# Nanobody mutations against ribosomal protein bL21

The target is large ribosomal subunit protein bL21: MYAVIATGGKQYKVQEGDAIYVEKIAAEVDSTIELNEVLAVSKEDGLVLGKPVVEGAKVVAKVEAQGKSKKIIVFKYKRKKDYRRKRGHRQAYTKLVIEKIQA

The starting nanobody, numbered sequentially along its chain, is: EVQLVESGGGLVQAGGSLRLFCAASGFTVSDWNMAWLRQAPGKRREWVAMINRDIIFAYADSVKDRFTISRDNAKNTVSLQMNSLKPEDTAIYFCAASTINDEDLDSKGYHWGQGTQVTVSS

In silico complex, binder last:
């Protein structure tokens, strides 16, 4: 069983046990998150699509970490030998571990 | 300008329930991050529950499945339904609000109510 969820303007296809990185959610590590914007659920009897959301569906997740992306070394240096450019773009993210899909 | 007023606290026996309310003025609750925190005697203030602008609900591990945060846009209120209460839940409960997406609730971008006392007897 999987679900498609929306958060922070992005969509994620998730199964129980998956880890995903989403736009920052202001919650402490170890918090339980309820994501109610479920766009689709794949069940035994087929795919259920939302209109725009699947009524009564939610995804329960746990906050594993709060952070910012590593300094993004511009990938030009991956294509150009040993040159490194130490210029970071940090975006706040929340790491979630999917615990349960309730549909 | 921005004001938060908590109510609904009281004395309850273990296993009981209470519902807390936070009346907000000076802003629209659906446009802000709204949270409940609590502070037990001699402890630091700890985060309890949050509902954000995207209708994402979050709960501290210690209260998940027992507490439910909700929002009433028509009354501009946020509430906390507390079930299966334990003596460890005894604290002053605070409503907090912010436009800042930061889980550090001691940051200067948060507005706070006066708090309401919840006492759970064994």
């Amino acid at each position: 069983m999987y679900a498609v969820i929306a958060t922070g303007g992005k969509q994620y296809k998730v199964q129980e046990g998956d880890a995903i990185y989403v736009e920052k959610i202001a919650a402490e590590v170890d918090s339980t998150i309820e994501l109610n914007e479920v766009l689709a659920v794949s069940k035994e009897d087929g795919l259920v699509l939302g209109k725009p959301v699947v009524e009564g569906a939610k995804v329960v997740a746990k906050v594993e970490a709060q952070g910012k992306s590593k300094k993004i070394i511009v990938f030009k240096y991956k294509r150009k030998k040993d040159y490194r450019r130490k210029r970071g773009h940090r975006q706040a993210y929340t790491k979630l571990v999917i615990e349960k899909i309730q549909a | 300008e921005v004001q938060l007023v908590e109510s609904g606290g009281g004395l309850v026996q273990a296993g009981g329930s209470l519902r807390l309310f936070c009346a907000a003025s000076g802003f629209t609750v659906s446009d802000w991050n709204m949270a409940w925190l609590r502070q037990a005697p001699g402890k630091r203030r700890e985060w309890v529950a949050m509902i954000n602008r995207d209708i994402i609900f979050a709960y501290a591990d210690s209260v998940k499945d027992r507490f439910t945060i909700s929002r009433d846009n028509a009354k501009n209120t946020v509430s906390l339904q507390m079930n299966s209460l334990k003596p460890e839940d005894t604290a002053i409960y605070f409503c907090a609000a912010s436009t800042i997406n930061d889980e550090d609730l001691d940051s200067k971008g948060y507005h706070w109510g006066q708090g309401t006392q919840v006492t759970v007897s064994s």

All structures here, and the effect of every mutation, are inferred from computer predictions rather than measured.

## Trial 1: Asp102 to Glu

With Asp102 to Glu in place, the target is predicted to be engaged about as well as by the starting design, our first reference. Either acid at this CDR3 position only grazes target Lys24 and Ala26, so the extra methylene seems to have little to act on. Asp102 stays.

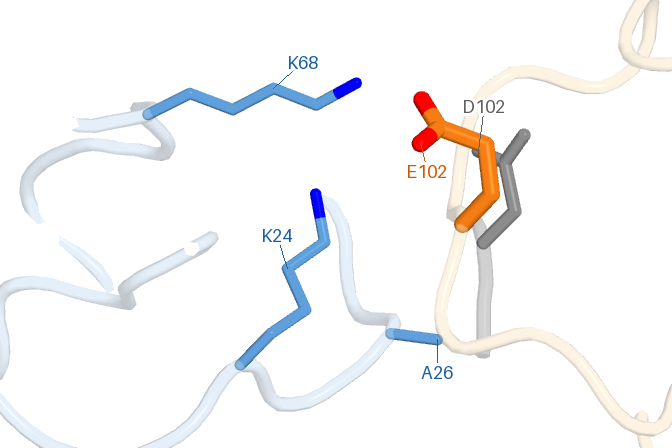
Asp102 to Glu, with the old side chain gray, the new one orange, and target Lys24, Ala26 and Lys68 blue. Each close-up shows one of several predicted models, with close polar atoms joined by dashes; the description keeps to bonds found in a majority of the models.

## Trial 2: Ala58 to Ile

The binder bearing Ala58 to Ile is predicted to stick to the target worse than the reference. Ala58, in CDR2, brushes target Ala27, Thr32 and Ile33. The variant has no reliable pose, but a branched side chain plausibly crowds this close approach. Alanine is kept.

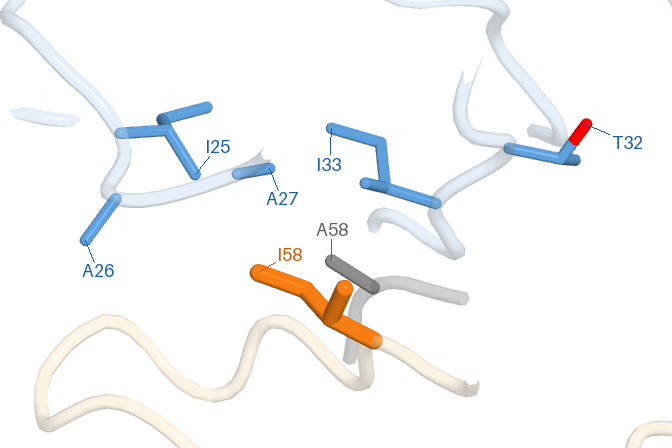
Ala58 to Ile, with target Ala27, Thr32 and Ile33.

## Trial 3: Asp54 to Glu

Asp54 to Glu gives a better predicted binder. The CDR2 aspartate makes no lasting target contact, whereas glutamate rests against target Thr7 and hydrogen-bonds to it and to the Gly8 backbone. One more methylene apparently brings the carboxylate within reach of these partners. Glu54 enters the reference.

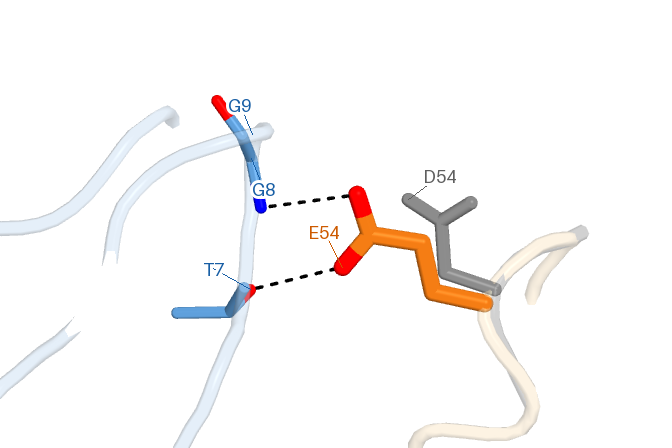
Asp54 to Glu, with target Thr7, Gly8 and Gly9.

## Trial 4: Tyr59 to Thr

With Tyr59 to Thr, the binder is expected to bind far less tightly. Tyr59, in CDR2, makes a backbone-to-backbone hydrogen bond with target Thr32 and lies against Glu34. Threonine could in principle keep that bond, yet no convincing complex emerges, suggesting that the ring matters too. Tyr59 remains.

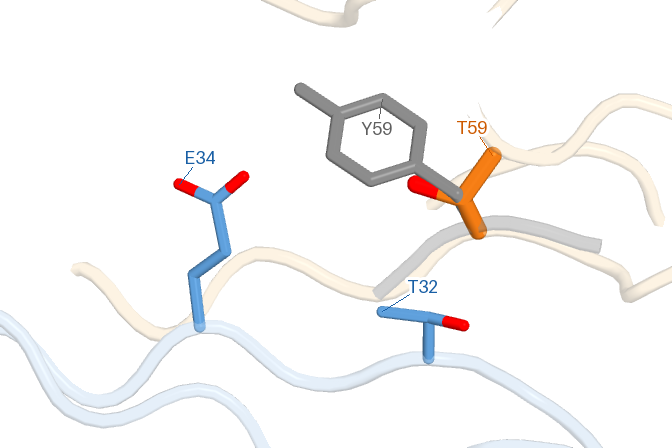
Tyr59 to Thr, with target Thr32 and Glu34.

## Trial 5: Asn52 to Ser

With Asn52 to Ser, the predicted affinity falls. Asn52, in CDR2, only skims target Ile25, and serine holds no steady contact. Nearby, binder Glu54 loses its hydrogen bond and packing with target Thr7, and binder Ile55 loses its backbone hydrogen bond to target Asn36. A new salt bridge from binder Asp61 to target Lys62 evidently does not compensate. Asn52, which may hold the loop in shape, is retained.

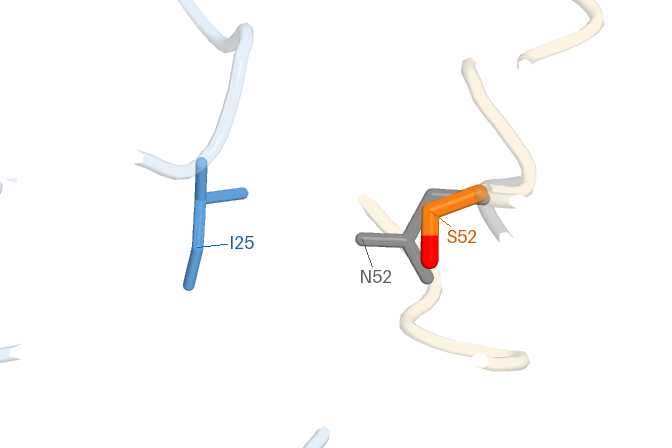
Asn52 to Ser, with target Ile25.

## Trial 6: Asn101 to Leu

With Asn101 to Leu in place, predicted engagement of the target is far worse than for the reference. Asn101, in CDR3, sits against target Lys24 and hydrogen-bonds to the backbone of Lys24 and Ala26. Leucine is similar in size but cannot make side-chain hydrogen bonds, a likely reason the variant finds no dependable pose. Asn101 stays.

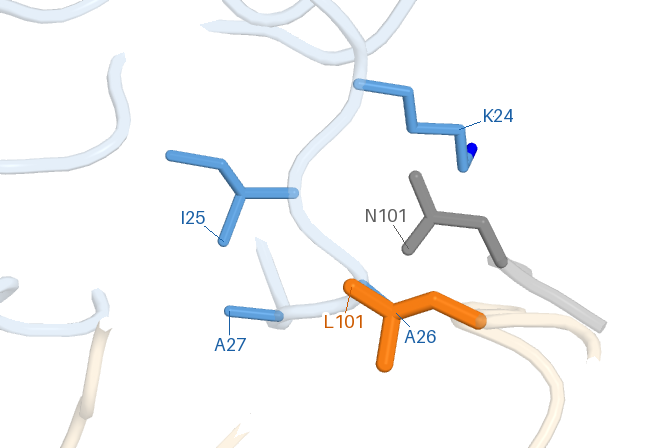
Asn101 to Leu, laid onto the earlier design's pose, with target Lys24 through Ala27.

## Trial 7: Phe57 to Leu

The binder bearing Phe57 to Leu is predicted to hold the target better than the reference. Both residues at this CDR2 position pair their backbone with that of target Glu34 and pack against it, but leucine gives up phenylalanine's contact with target Asn36. The contacts do not explain the gain, though a smaller side chain may fit more easily. Leu57 joins Glu54 in the reference.

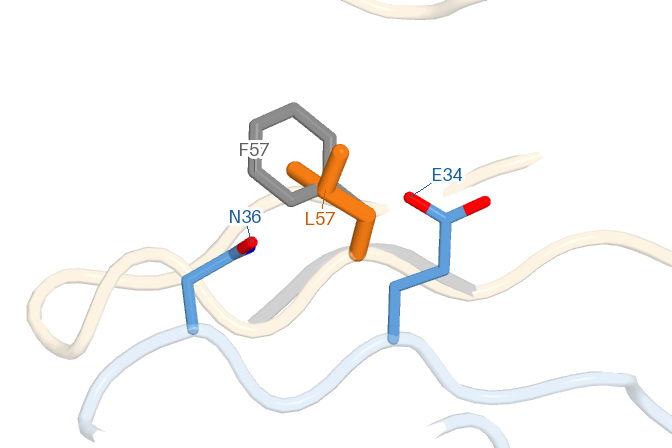
Phe57 to Leu, with target Glu34 and Asn36.

## Trial 8: Ile56 to Phe

Ile56 to Phe makes a much worse binder in the prediction. Ile56, in CDR2, nestles against target Ile25 and Leu35, a hydrophobic patch suited to an aliphatic side chain. The variant cannot be placed with confidence, perhaps because a rigid ring does not fit there. Ile56 is kept.

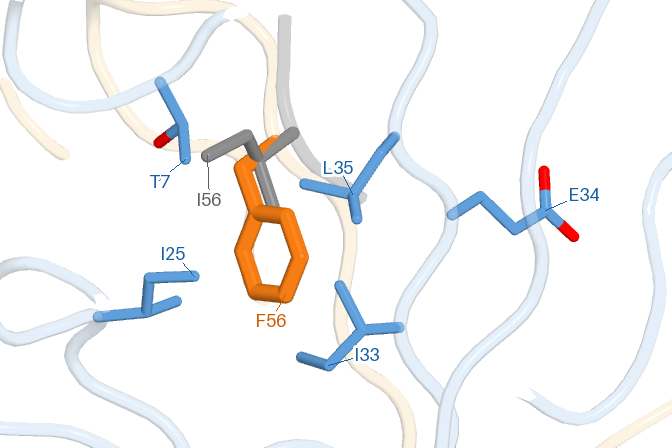
Ile56 to Phe, laid onto the earlier design's pose, with target Ile25, Ile33 and Leu35.

## Trial 9: Glu54 to Tyr

With Glu54 to Tyr, binding is expected to be far weaker. Tyrosine leans on target Gly8 but loses the hydrogen bonds to Thr7 and the Gly8 backbone. Packing alone seems a poor substitute for those polar contacts, and Glu54 remains.

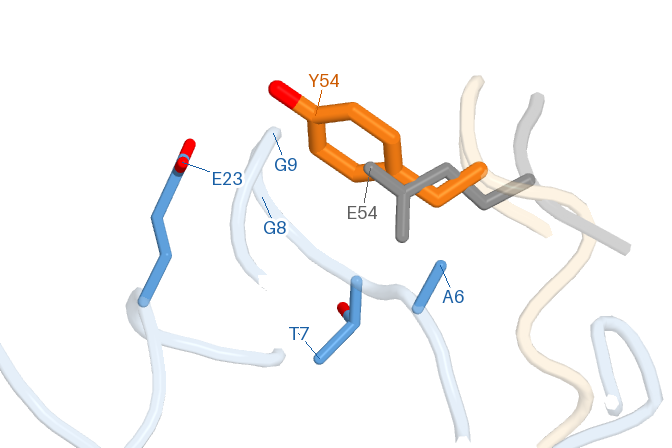
Glu54 to Tyr, with target Ala6 through Gly9 and Glu23.

## Trial 10: Glu54 to His

With Glu54 to His, the computed affinity falls steeply. Histidine loses the contacts with target Thr7 and Gly8 and only grazes Glu37. Its ring can form hydrogen bonds, but presumably lacks the geometry or charge of glutamate's carboxylate. The reference is unchanged.

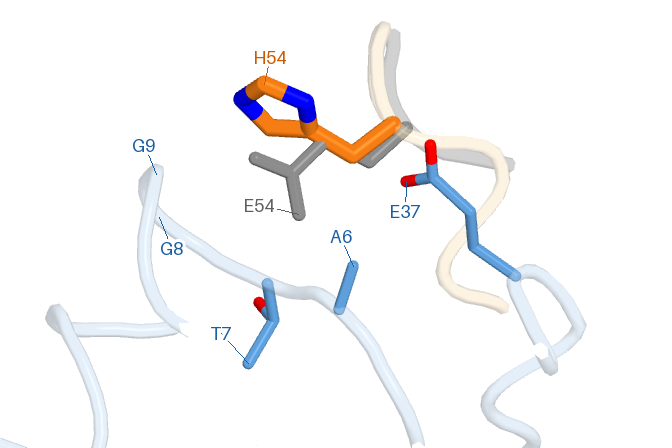
Glu54 to His, with target Thr7, Gly8 and Glu37.

## Trial 11: Tyr59 to Met

With Tyr59 to Met in place, the target is predicted to be engaged far less well than by the reference. The backbone hydrogen bond to target Thr32 survives, so the contacts do not account for the loss. As with threonine, the missing ring may be what counts. Tyr59 stays.

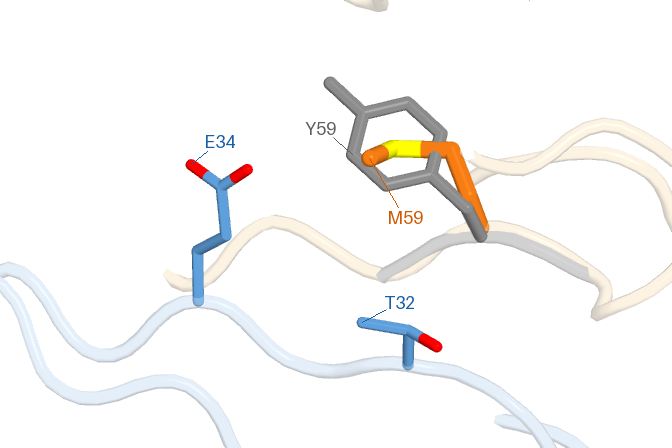
Tyr59 to Met, with target Thr32 and Glu34.

## Trial 12: Ile56 to Leu

The binder bearing Ile56 to Leu is predicted to stick far worse than the reference. Leucine still meets target Ile25 and Leu35 and adds Ile33, while binder Ile55 now touches target Asn36. These added contacts leave the drop unexplained; isoleucine's beta-branched shape may suit the patch or the local backbone better. Ile56 is retained.

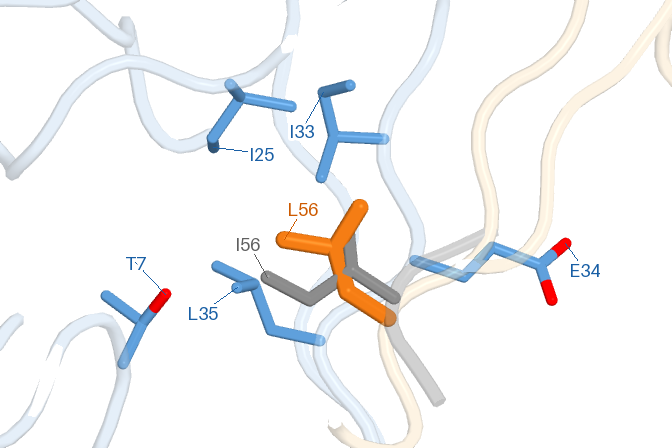
Ile56 to Leu, with target Ile25, Ile33 and Leu35.

## Trial 13: Ala58 to Tyr

Ala58 to Tyr yields a far worse predicted binder. Alanine's light contacts with target Ala27, Thr32 and Ile33 give way to an uncertain pose. Tyrosine is bulkier than isoleucine and costs more, consistent with there being little room beside the target strand. Ala58 remains.

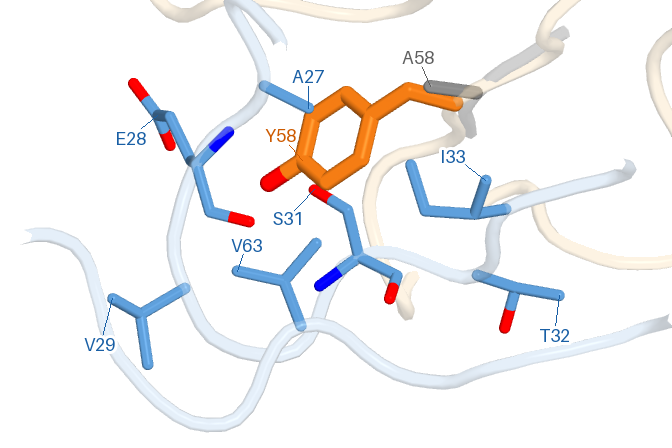
Ala58 to Tyr, laid onto the earlier design's pose, with target Ala27, Thr32 and Ile33.

## Trial 14: Glu54 to Val

With Glu54 to Val, the binder is expected to bind much less tightly. No trustworthy pose results, and a short, nonpolar side chain could not reproduce glutamate's hydrogen bonds to target Thr7 and Gly8. The position appears to need both reach and a suitable polar tip, so Glu54 stays.

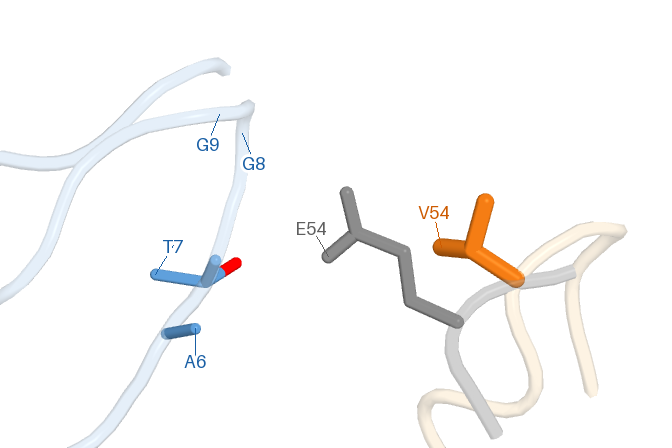
Glu54 to Val, with target Ala6 through Gly9.

## Trial 15: Glu103 to Val

With Glu103 to Val, the predicted affinity stays about where it was. Glu103, in CDR3, forms a salt bridge with target Lys24 and lies against Ala26, Ala27, Glu28 and Gln66; valine keeps only the two alanine contacts. However, binder Asp102 takes over the bridge to Lys24, and binder Ile56 picks up target Ile33, which may offset the losses. The reference keeps Glu103.

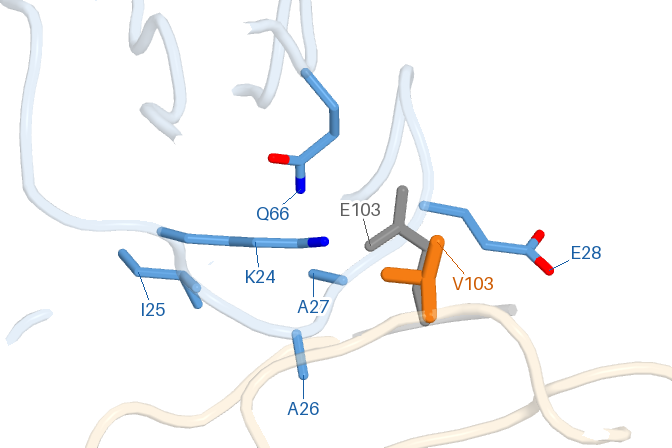
Glu103 to Val, with target Lys24 through Glu28 and Gln66.

## Trial 16: Ile55 to Asn

With Ile55 to Asn in place, the target is predicted to be engaged better than by the reference. Both residues at this CDR2 position make the same backbone hydrogen bond to target Asn36, so the contacts offer no explanation. Asparagine may suit the loop's turn or its exposure to water. Asn55 is carried forward.

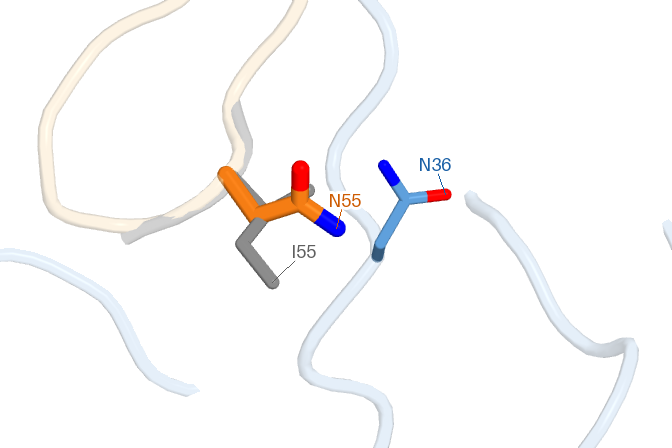
Ile55 to Asn, with target Asn36.

## Trial 17: Leu57 to Ile

The binder bearing Leu57 to Ile is predicted to hold the target less well than the reference. The backbone pairing and packing with target Glu34 both persist, leaving no obvious cause. Since phenylalanine also trails leucine, the preference may be one of detailed shape. Leu57 is kept.

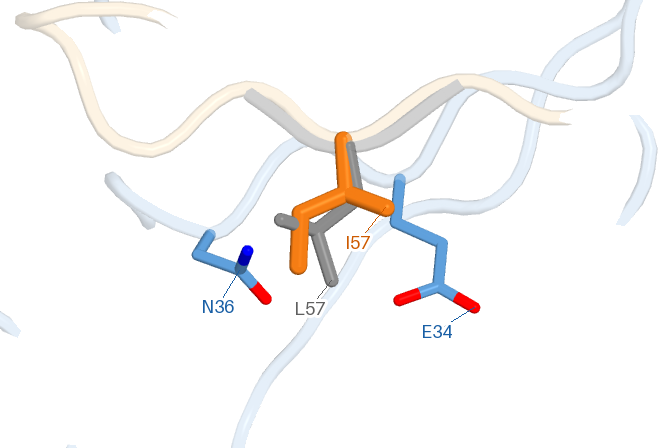
Leu57 to Ile, with target Glu34 and Asn36.

## Trial 18: Ile56 to Tyr

Ile56 to Tyr gives a far worse predicted binder. Where isoleucine fits against target Ile25 and Leu35, tyrosine leaves the complex without a reliable pose. Taken with phenylalanine and leucine, this suggests that the patch selects for shape as well as hydrophobicity. Ile56 stays.

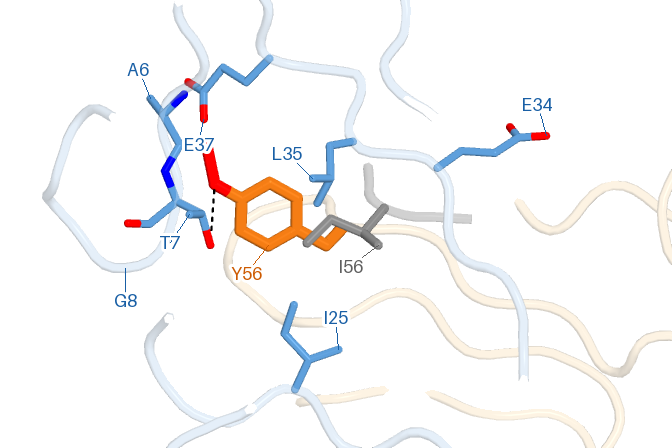
Ile56 to Tyr, with target Thr7, Ile25 and Leu35.

## The resulting design

The best design carries Asp54 to Glu, Ile55 to Asn and Phe57 to Leu, all in CDR2. It is predicted to bind far better than the starting nanobody, with moderate confidence in the modelled interface.

Its sequence is: EVQLVESGGGLVQAGGSLRLFCAASGFTVSDWNMAWLRQAPGKRREWVAMINRENILAYADSVKDRFTISRDNAKNTVSLQMNSLKPEDTAIYFCAASTINDEDLDSKGYHWGQGTQVTVSS

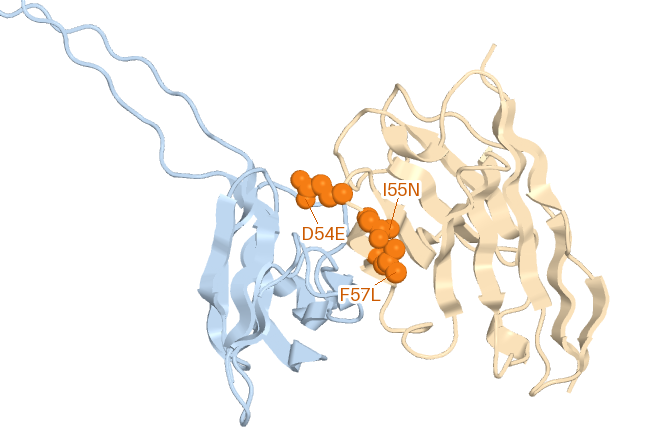
The final complex, with the target pale blue, the binder pale orange, and binder Glu54, Asn55 and Leu57 as orange spheres.

## What bL21 wants from a binder

The predictions favor a CDR2 that runs along the target strand, with binder Leu57 and Tyr59 pairing backbone to backbone with target Glu34 and Thr32. Binder Ile56 covers target Ile25 and Leu35, while binder Glu54 reaches target Thr7 and Gly8. Around these, the preferred binder residues are a small alanine at 58 and asparagines at 52 and 55.

In CDR3, the predictions favor the Asn101 amide against the backbone of target Lys24 and Ala26. Binder positions 102 and 103 tolerate the mutations tried, and an acid at either can bridge to target Lys24. In the framework, Trp47 rests on target Ala27, Glu28 and Ser31, and binder Lys64 on target Thr32, though neither is tested.

The binder changes predicted to hurt are added bulk at 58, leucine or an aromatic ring at 56, loss of the ring at 59, and leucine in place of the amide at 101. Serine at 52, phenylalanine or isoleucine at 57, and shorter or aromatic side chains at 54 are also disfavored. Along this target strand, even exchanging leucine and isoleucine can weaken predicted binding.